Client: The target is a KTSC domain-containing protein from Photobacterium: MINWITVESNSIRKVGYNETKNELYVDMGQRQPYCVFSEVSKYAFYHFASAESIEDHFNSHIKPVYSQVIV

The starting binder is a nanobody, numbered sequentially along its chain: ELQLVESGGGLVQAGGSLTVSCAASGDTSNITAMGWSRQAPGKERELVAEISNSGDANYADTVKGRFTISRDNAKNTLYLQMNSLKPEDTAMYYCAAWVRVGPGEHIIHWGQGTQVTVSG

Structure prediction before any mutation:
């Protein structure tokens, strides 16, 4: 069960969280597959979703920090 | 229409305590979680604490052991008890609500903020 938050961003449409798997989902839009990151805490999800700049937070605090799950 | 109104900010000495409140009114039935974020001049906005409808709370490492988030569901009021305050806690504190708008989909609603200033 994935809980999505719609965000205000030029490139990211929504961010989602699976509490059972501790997985963060990032919808890049434009018919791209979701980016999925493992071992993401619920706090980290809410922090990301509430960031002033979703793009800046993604590029500085998500992509370089968490392992991306290959789907 | 959901409204979030913060109160209780002010000037406090380092080492002191302060409680800020957030009153939610209007369309509150779809709130699934609430929280506090803070922003100091020249700093990124930081999620301080979050609490779900079930009462599960999560905190930033920078405030663990000093701050407590709680919610009075009967009054639709969110609280943040801040103890052992430091000058570094000086910031505008914003109430946030995660509001369900569809199956598995939410938006964030923000208050206007209340200023907390820690001197010393």
């Amino acid at each position: 069960m994935i809980n999505w938050i719609t965000v205000e961003s030029n490139s990211i449409r929504k961010v989602g969280y699976n509490e059972t798997k501790n997985e963060l989902y990032v919808d890049m839009g434009q018919r791209q597959p979701y980016c999925v990151f493992s071992e993401v805490s619920k706090y980290a999800f809410y922090h990301f979703a509430s960031a002033e700049s979703i793009e800046d937070h993604f590029n500085s605090h998500i992509k370089p920090v968490y392992s991306q799950v290959i789907v | 229409e959901l409204q979030l109104v913060e109160s209780g900010g002010g000037l406090v000495q380092a080492g002191g305590s302060l409680t800020v409140s957030c009153a939610a009114s209007g369309d509150t039935s779809n709130i699934t979680a609430m929280g506090w974020s803070r922003q100091a001049p020249g700093k990124e906005r930081e999620l301080v604490a979050e609490i779900s409808n079930s009462g599960d709370a999560n905190y930033a490492d920078t405030v663990k052991g000093r701050f407590t988030i709680s919610r009075d569901n009967a009054k639709n009021t969110l609280y943040l008890q801040m103890n052992s305050l430091k000058p570094e806690d000086t910031a505008m504190y914003y109430c946030a609500a995660w509001v369900r708008v569809g199956p598995g989909e939410h938006i964030i609603h923000w208050g206007q903020g209340t200023q907390v200033t820690v001197s010393g």

Consultant: Every structure and outcome here is a computed prediction, with no laboratory measurement behind it.

Client: The first step is Y59I/I108V. The binder's Y59, in CDR2, grazes target Y43, while I108, in CDR3, rests against target I5, A49 and S50. Would the pair likely compromise the binder's hold?

Consultant: Yes, the predicted hold is far weaker, and no reliable pose emerges. Shortening I108 may leave a gap, but the two swaps cannot be judged separately. The starting design remains the baseline.

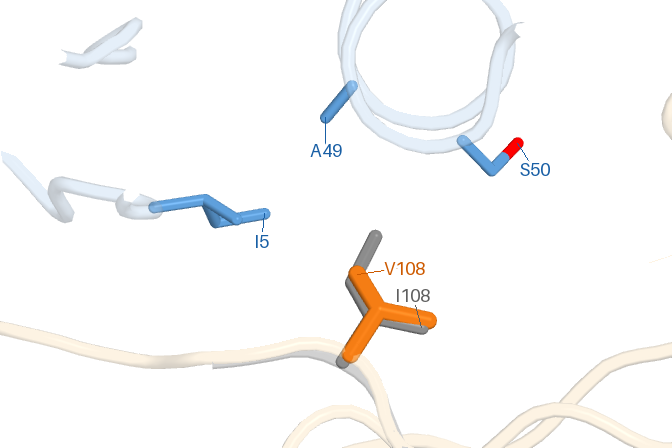
I108V beside target I5, A49 and S50, with the old side chain gray, the new one orange and target residues blue. Each close-up shows one of several predicted models, with close polar atoms joined by dashes; a bond that most other predictions lack is treated as absent in the text.

Client: G104 in CDR3 shares a backbone hydrogen bond with target W4. Does the binder attach better after G104S?

Consultant: No, it is predicted to attach about as before. Serine keeps that bond, which needs no side chain. The baseline stays.

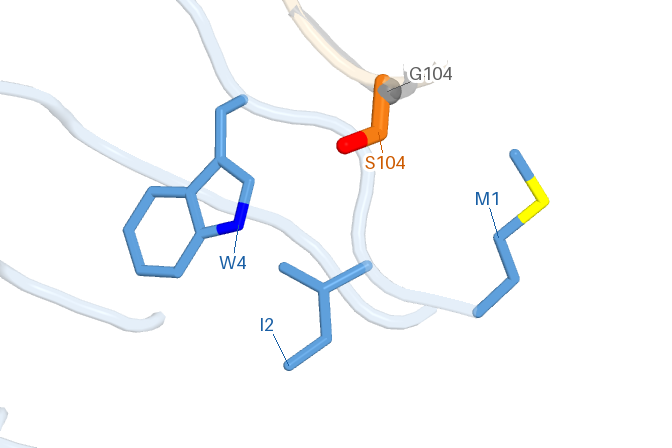
G104S with target M1, I2 and W4.

Client: H106 in CDR3 touches target N3 and I5, pairs backbones with W4 and T6, and hydrogen-bonds through its side chain to W4's backbone. Would you expect H106Y to help engagement?

Consultant: No, it should hinder it, so histidine stays. Tyrosine retains the backbone pairing and target N3, but loses I5 and the side-chain bond. Its longer ring probably puts its polar group out of position.

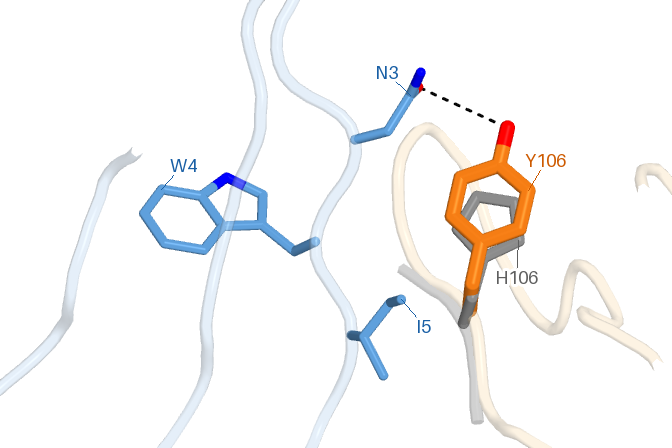
H106Y with target N3, W4 and I5.

Client: E50 in CDR2 lies against target Y46. Would E50D likely loosen the hold?

Consultant: Yes, it probably would, and it is dropped. Aspartate still meets Y46, and binder D56 gains a salt bridge to target K42. The shorter side chain may hold its charge where water reaches it less easily.

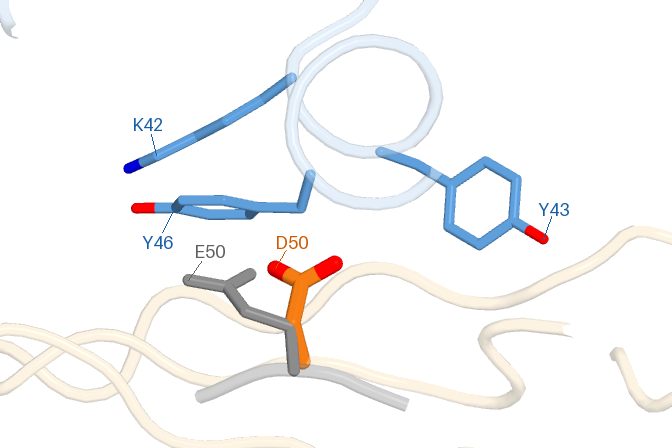
E50D with target K42, Y43 and Y46.

Client: Does the binder attach better with E50V, at that same contact with target Y46?

Consultant: Yes, it is predicted to, and this becomes the baseline. Valine keeps the contact, while binder A33 reaches target Y46, binder N58 meets target Y43, and binder D56 bridges to target K42. That bridge also forms with E50D, so the likelier benefit is a compact, nonpolar group replacing a charge beside an aromatic ring.

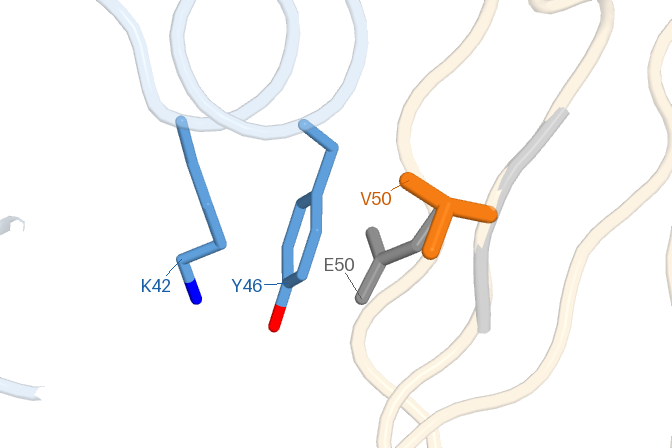
E50V with target K42 and Y46.

Client: D56 in CDR2 now has that salt bridge to target K42. Should D56E help engagement?

Consultant: No, modelled engagement seems unaffected. Glutamate makes the same bridge, the flexible lysine presumably accommodating the extra length. The baseline keeps D56.

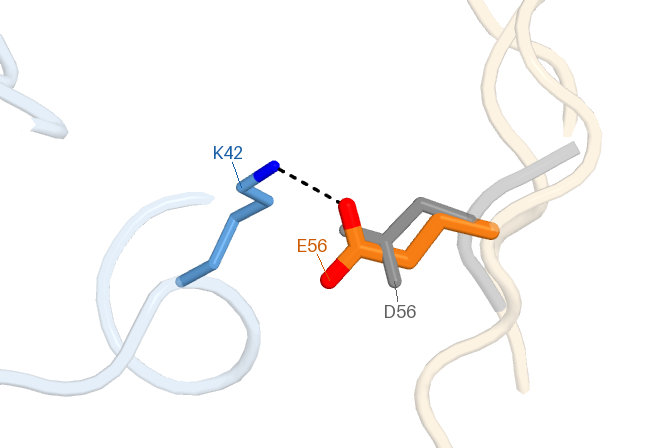
D56E with target K42.

Client: Would G104L, at the backbone link to target W4, likely compromise the hold?

Consultant: Unlikely; the hold probably stays the same, and so does the baseline. Leucine keeps the link and touches target M1. Binder E105 trades a salt bridge with target K14 for a hydrogen bond to T6, and binder A33 leaves target Y46. These changes may cancel out or simply matter little.

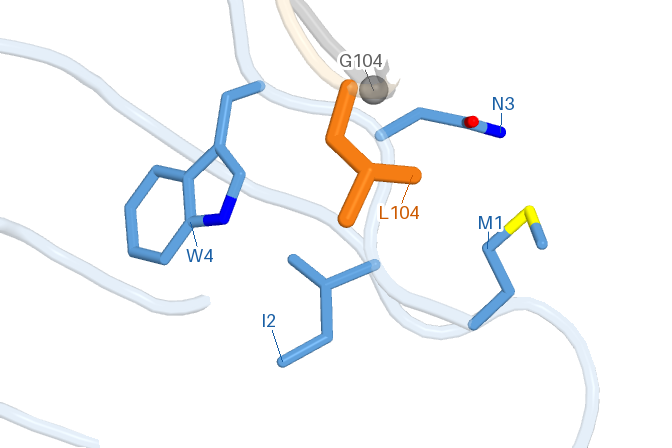
G104L with target M1, I2, N3 and W4.

Client: R100 in CDR3 has no lasting contact with the target. Is attachment better after R100E?

Consultant: Yes, predicted attachment improves, and the swap joins the baseline. Glutamate finds no consistent partner either, so the contacts do not explain why reversing this charge helps.

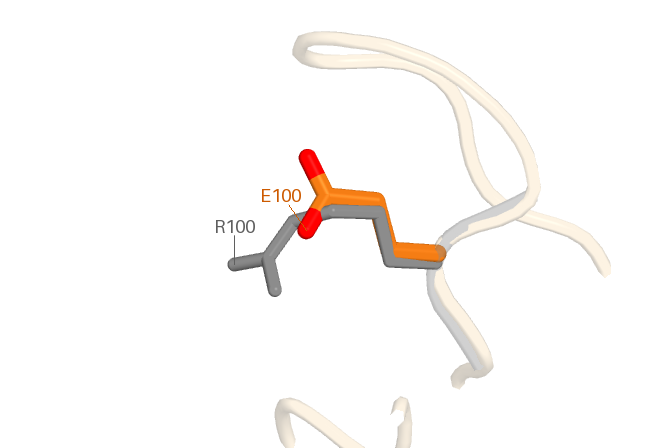
R100E, with no target residue near enough to draw.

Client: Binder V50 sits against target Y46, and binder G104 bonds to target W4. Would you expect V50M/G104Y to help?

Consultant: No, it should hinder engagement, so neither is kept. Both contacts survive and the tyrosine reaches target M1, but binder A33, N58 and H106 lose their packing against target Y46, Y43 and I5, respectively. Added bulk at either position may push the surfaces apart.

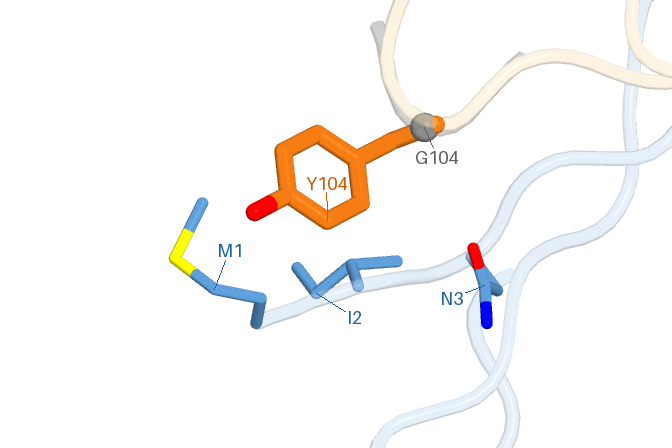
G104Y with target M1, I2 and N3.

Client: N58 in CDR2 touches target K42 and Y43, and binder H106 lies along the target strand from N3 to T6. Would N58Q/H106F likely weaken the hold?

Consultant: Yes, a weaker hold is predicted, and the baseline stands. Both new residues keep their packing partners, but phenylalanine cannot make histidine's side-chain bond to target W4, and binder A33 leaves target Y46. The missing bond echoes H106Y, though N58Q may contribute.

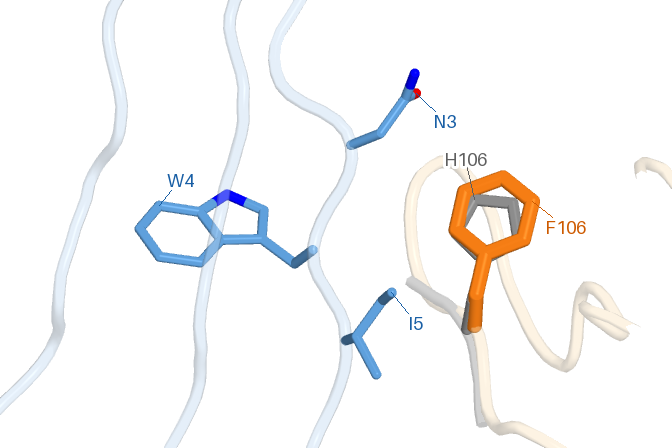
H106F with target N3, W4 and I5.

Client: Binder D56 pairs with target K42, and W98 in CDR3 leans on target I5 and Y46. Does the binder attach better after D56E/W98Y?

Consultant: Yes, it is expected to, and both swaps enter the baseline. Y98 keeps tryptophan's partners. E56 keeps the bridge, although it nears the similarly charged target E19, and binder A33 loses target Y46. Since D56E alone is neutral on an earlier baseline, the smaller ring may fit better, but no step isolates W98Y.

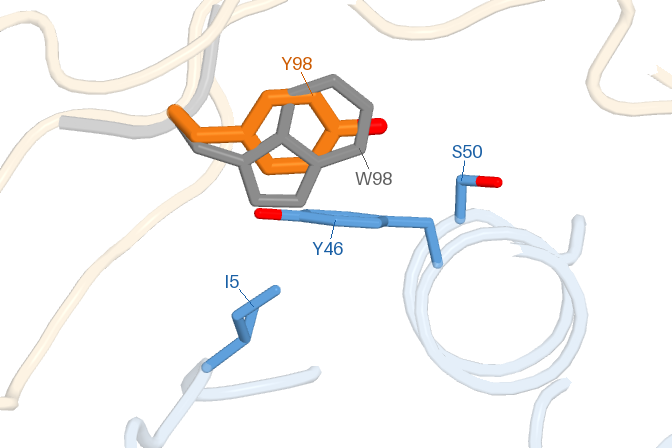
W98Y with target I5, Y46 and S50.

Client: Binder Y59 only brushes target Y43, while binder I108 now nestles against target I5 and S50. Should Y59L/I108W help engagement?

Consultant: No, it should hinder it severely, and the pair is discarded. L59 still skims Y43. W108 adds target Y46 to its contacts, while binder E105 comes away from target W4. The large ring may disturb CDR3, though this step alone cannot assign blame.

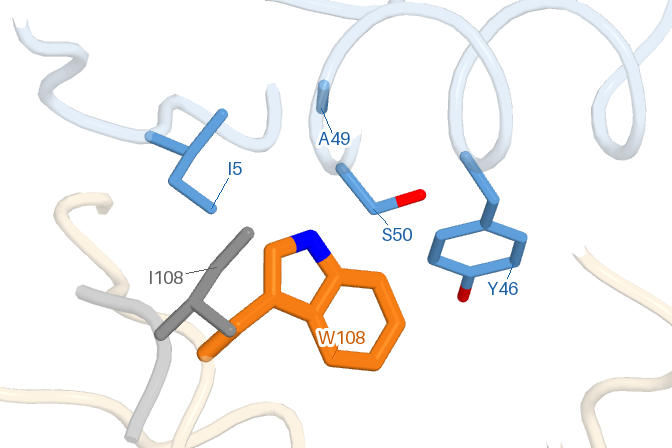
I108W with target I5, Y46, A49 and S50.

Client: E105 in CDR3 lies against target W4 and forms a salt bridge with K14. Would E105W likely compromise the hold?

Consultant: Yes, it likely would, so E105 remains. Tryptophan touches W4 but cannot form the bridge. G104L loses that bridge without a predicted penalty, so an awkward fit of the bulky ring may matter more.

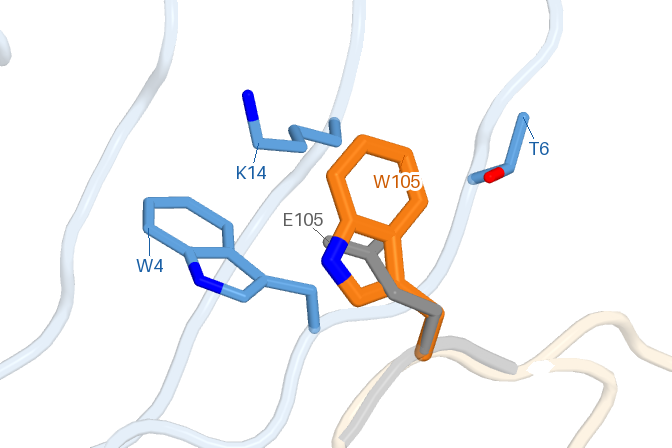
E105W with target W4, T6 and K14.

Client: Binder V50 and N58 contact target Y46 and Y43, respectively. Is attachment better after V50M/N58W?

Consultant: No, it is predicted to be poorer, and the baseline holds. M50 stays on Y46, but W58 meets target K42 instead of Y43. Binder Y98 gains a hydrogen bond to target S50, binder I108 shifts from target S50 to A49, and binder E56 moves clear of target E19. Extra bulk seems to rearrange the fit, with either swap possibly responsible.

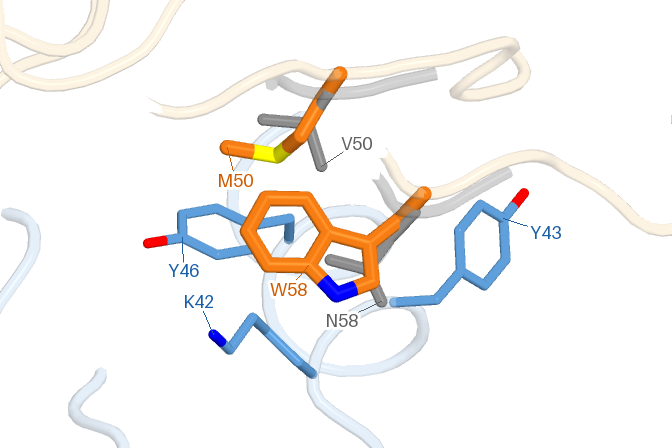
V50M/N58W with target K42, Y43 and Y46.

Client: Would you expect I108T to help, where the binder's isoleucine meets target I5 and S50?

Consultant: No, it should greatly hinder engagement, and it is not kept. The binder adopts a different pose, with threonine against target Y43. A smaller, polar side chain probably cannot supply the hydrophobic packing that seats CDR3 on I5.

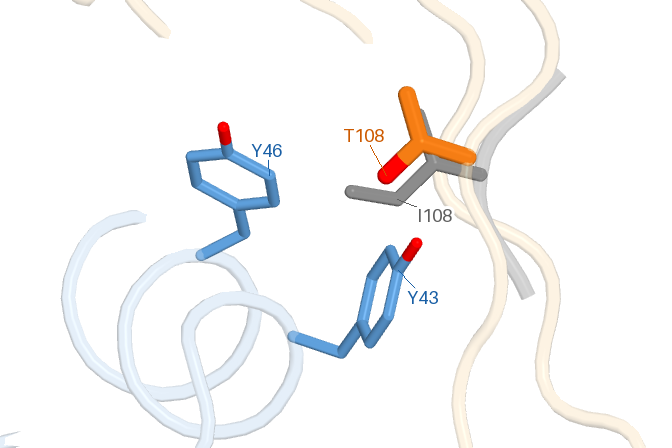
I108T with target Y43 and Y46, the old binder overlaid on this variant's pose.

Client: Would I108W alone, at that same contact with target I5 and S50, likely loosen the hold?

Consultant: Yes, the predicted loss is large, so isoleucine stays. Tryptophan keeps both partners, adds target Y46 and hydrogen-bonds to the backbone of A49. Binder Y98 gains target F45, while binder E105 loses target W4. The ring probably overfills the site despite its extra contacts, and it does the damage without Y59L.

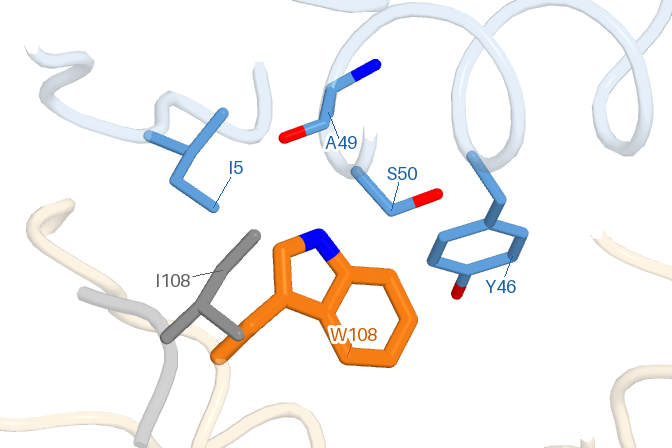
I108W with target I5, Y46, A49 and S50.

Client: Binder E105 still touches target W4 and bridges to K14. Does the binder attach better after E105N?

Consultant: No, computed attachment is about as before, and the baseline is unchanged. Asparagine gives up both contacts and hydrogen-bonds to target T6, suggesting that another polar contact can stand in for the bridge.

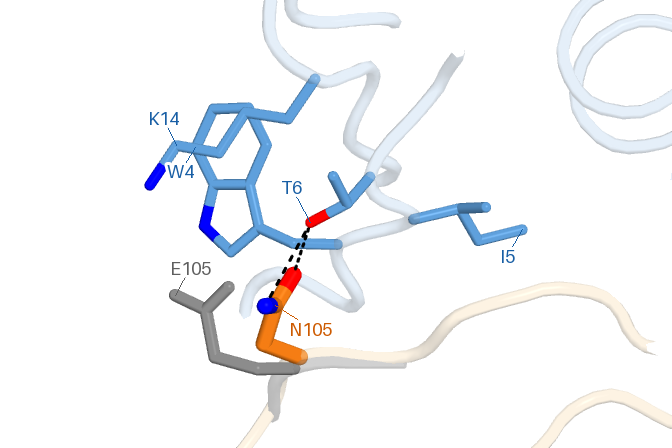
E105N with target W4, I5, T6 and K14.

Client: Which design comes out best overall?

Consultant: The one carrying E50V/D56E/W98Y/R100E. It is predicted to bind far better than the start, with a confidently modelled interface.

Its sequence is: ELQLVESGGGLVQAGGSLTVSCAASGDTSNITAMGWSRQAPGKERELVAVISNSGEANYADTVKGRFTISRDNAKNTLYLQMNSLKPEDTAMYYCAAYVEVGPGEHIIHWGQGTQVTVSG

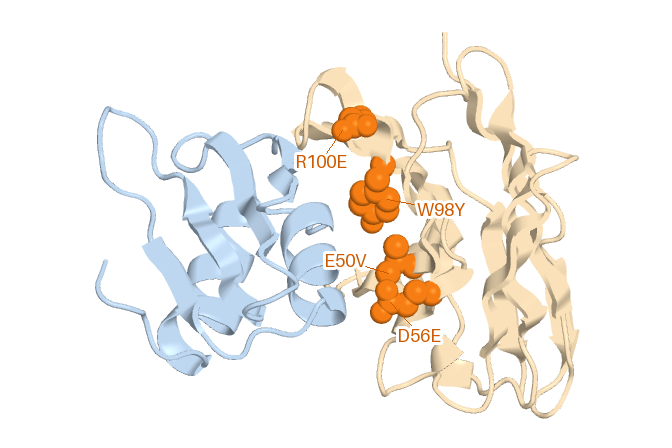
The whole final complex, target pale blue and binder pale orange, with side chains that differ from the start as orange spheres.

Client: What does this target want from a binder?

Consultant: The predictions favor a CDR3 that pairs its backbone with target W4 and T6 through binder positions 104 and 106. Histidine suits 106, probably for its additional hydrogen bond, while 104 accepts glycine, serine or leucine. Binder 108 is especially sensitive: the medium-sized, hydrophobic isoleucine against target I5 and S50 is strongly preferred to threonine or tryptophan.

Against the target's helix, they favor a compact, nonpolar valine at binder 50 beside target Y46. The best design also has tyrosine at 98 and asparagine at 58, and either acid at 56 reaches target K42. Glutamate beats arginine at binder 100 for no evident reason. The framework supplies contacts that no step tests: binder L47 and A60 on target Y43, and binder Q39, R45 and W110 around target S50 and E52.

The predictions argue against an acid at binder 50, tryptophan at 105 and tyrosine at 106. Methionine at 50, larger residues at 58, replacements for Y59, phenylalanine at 106 and valine at 108 also warrant caution, though each appears only alongside another swap.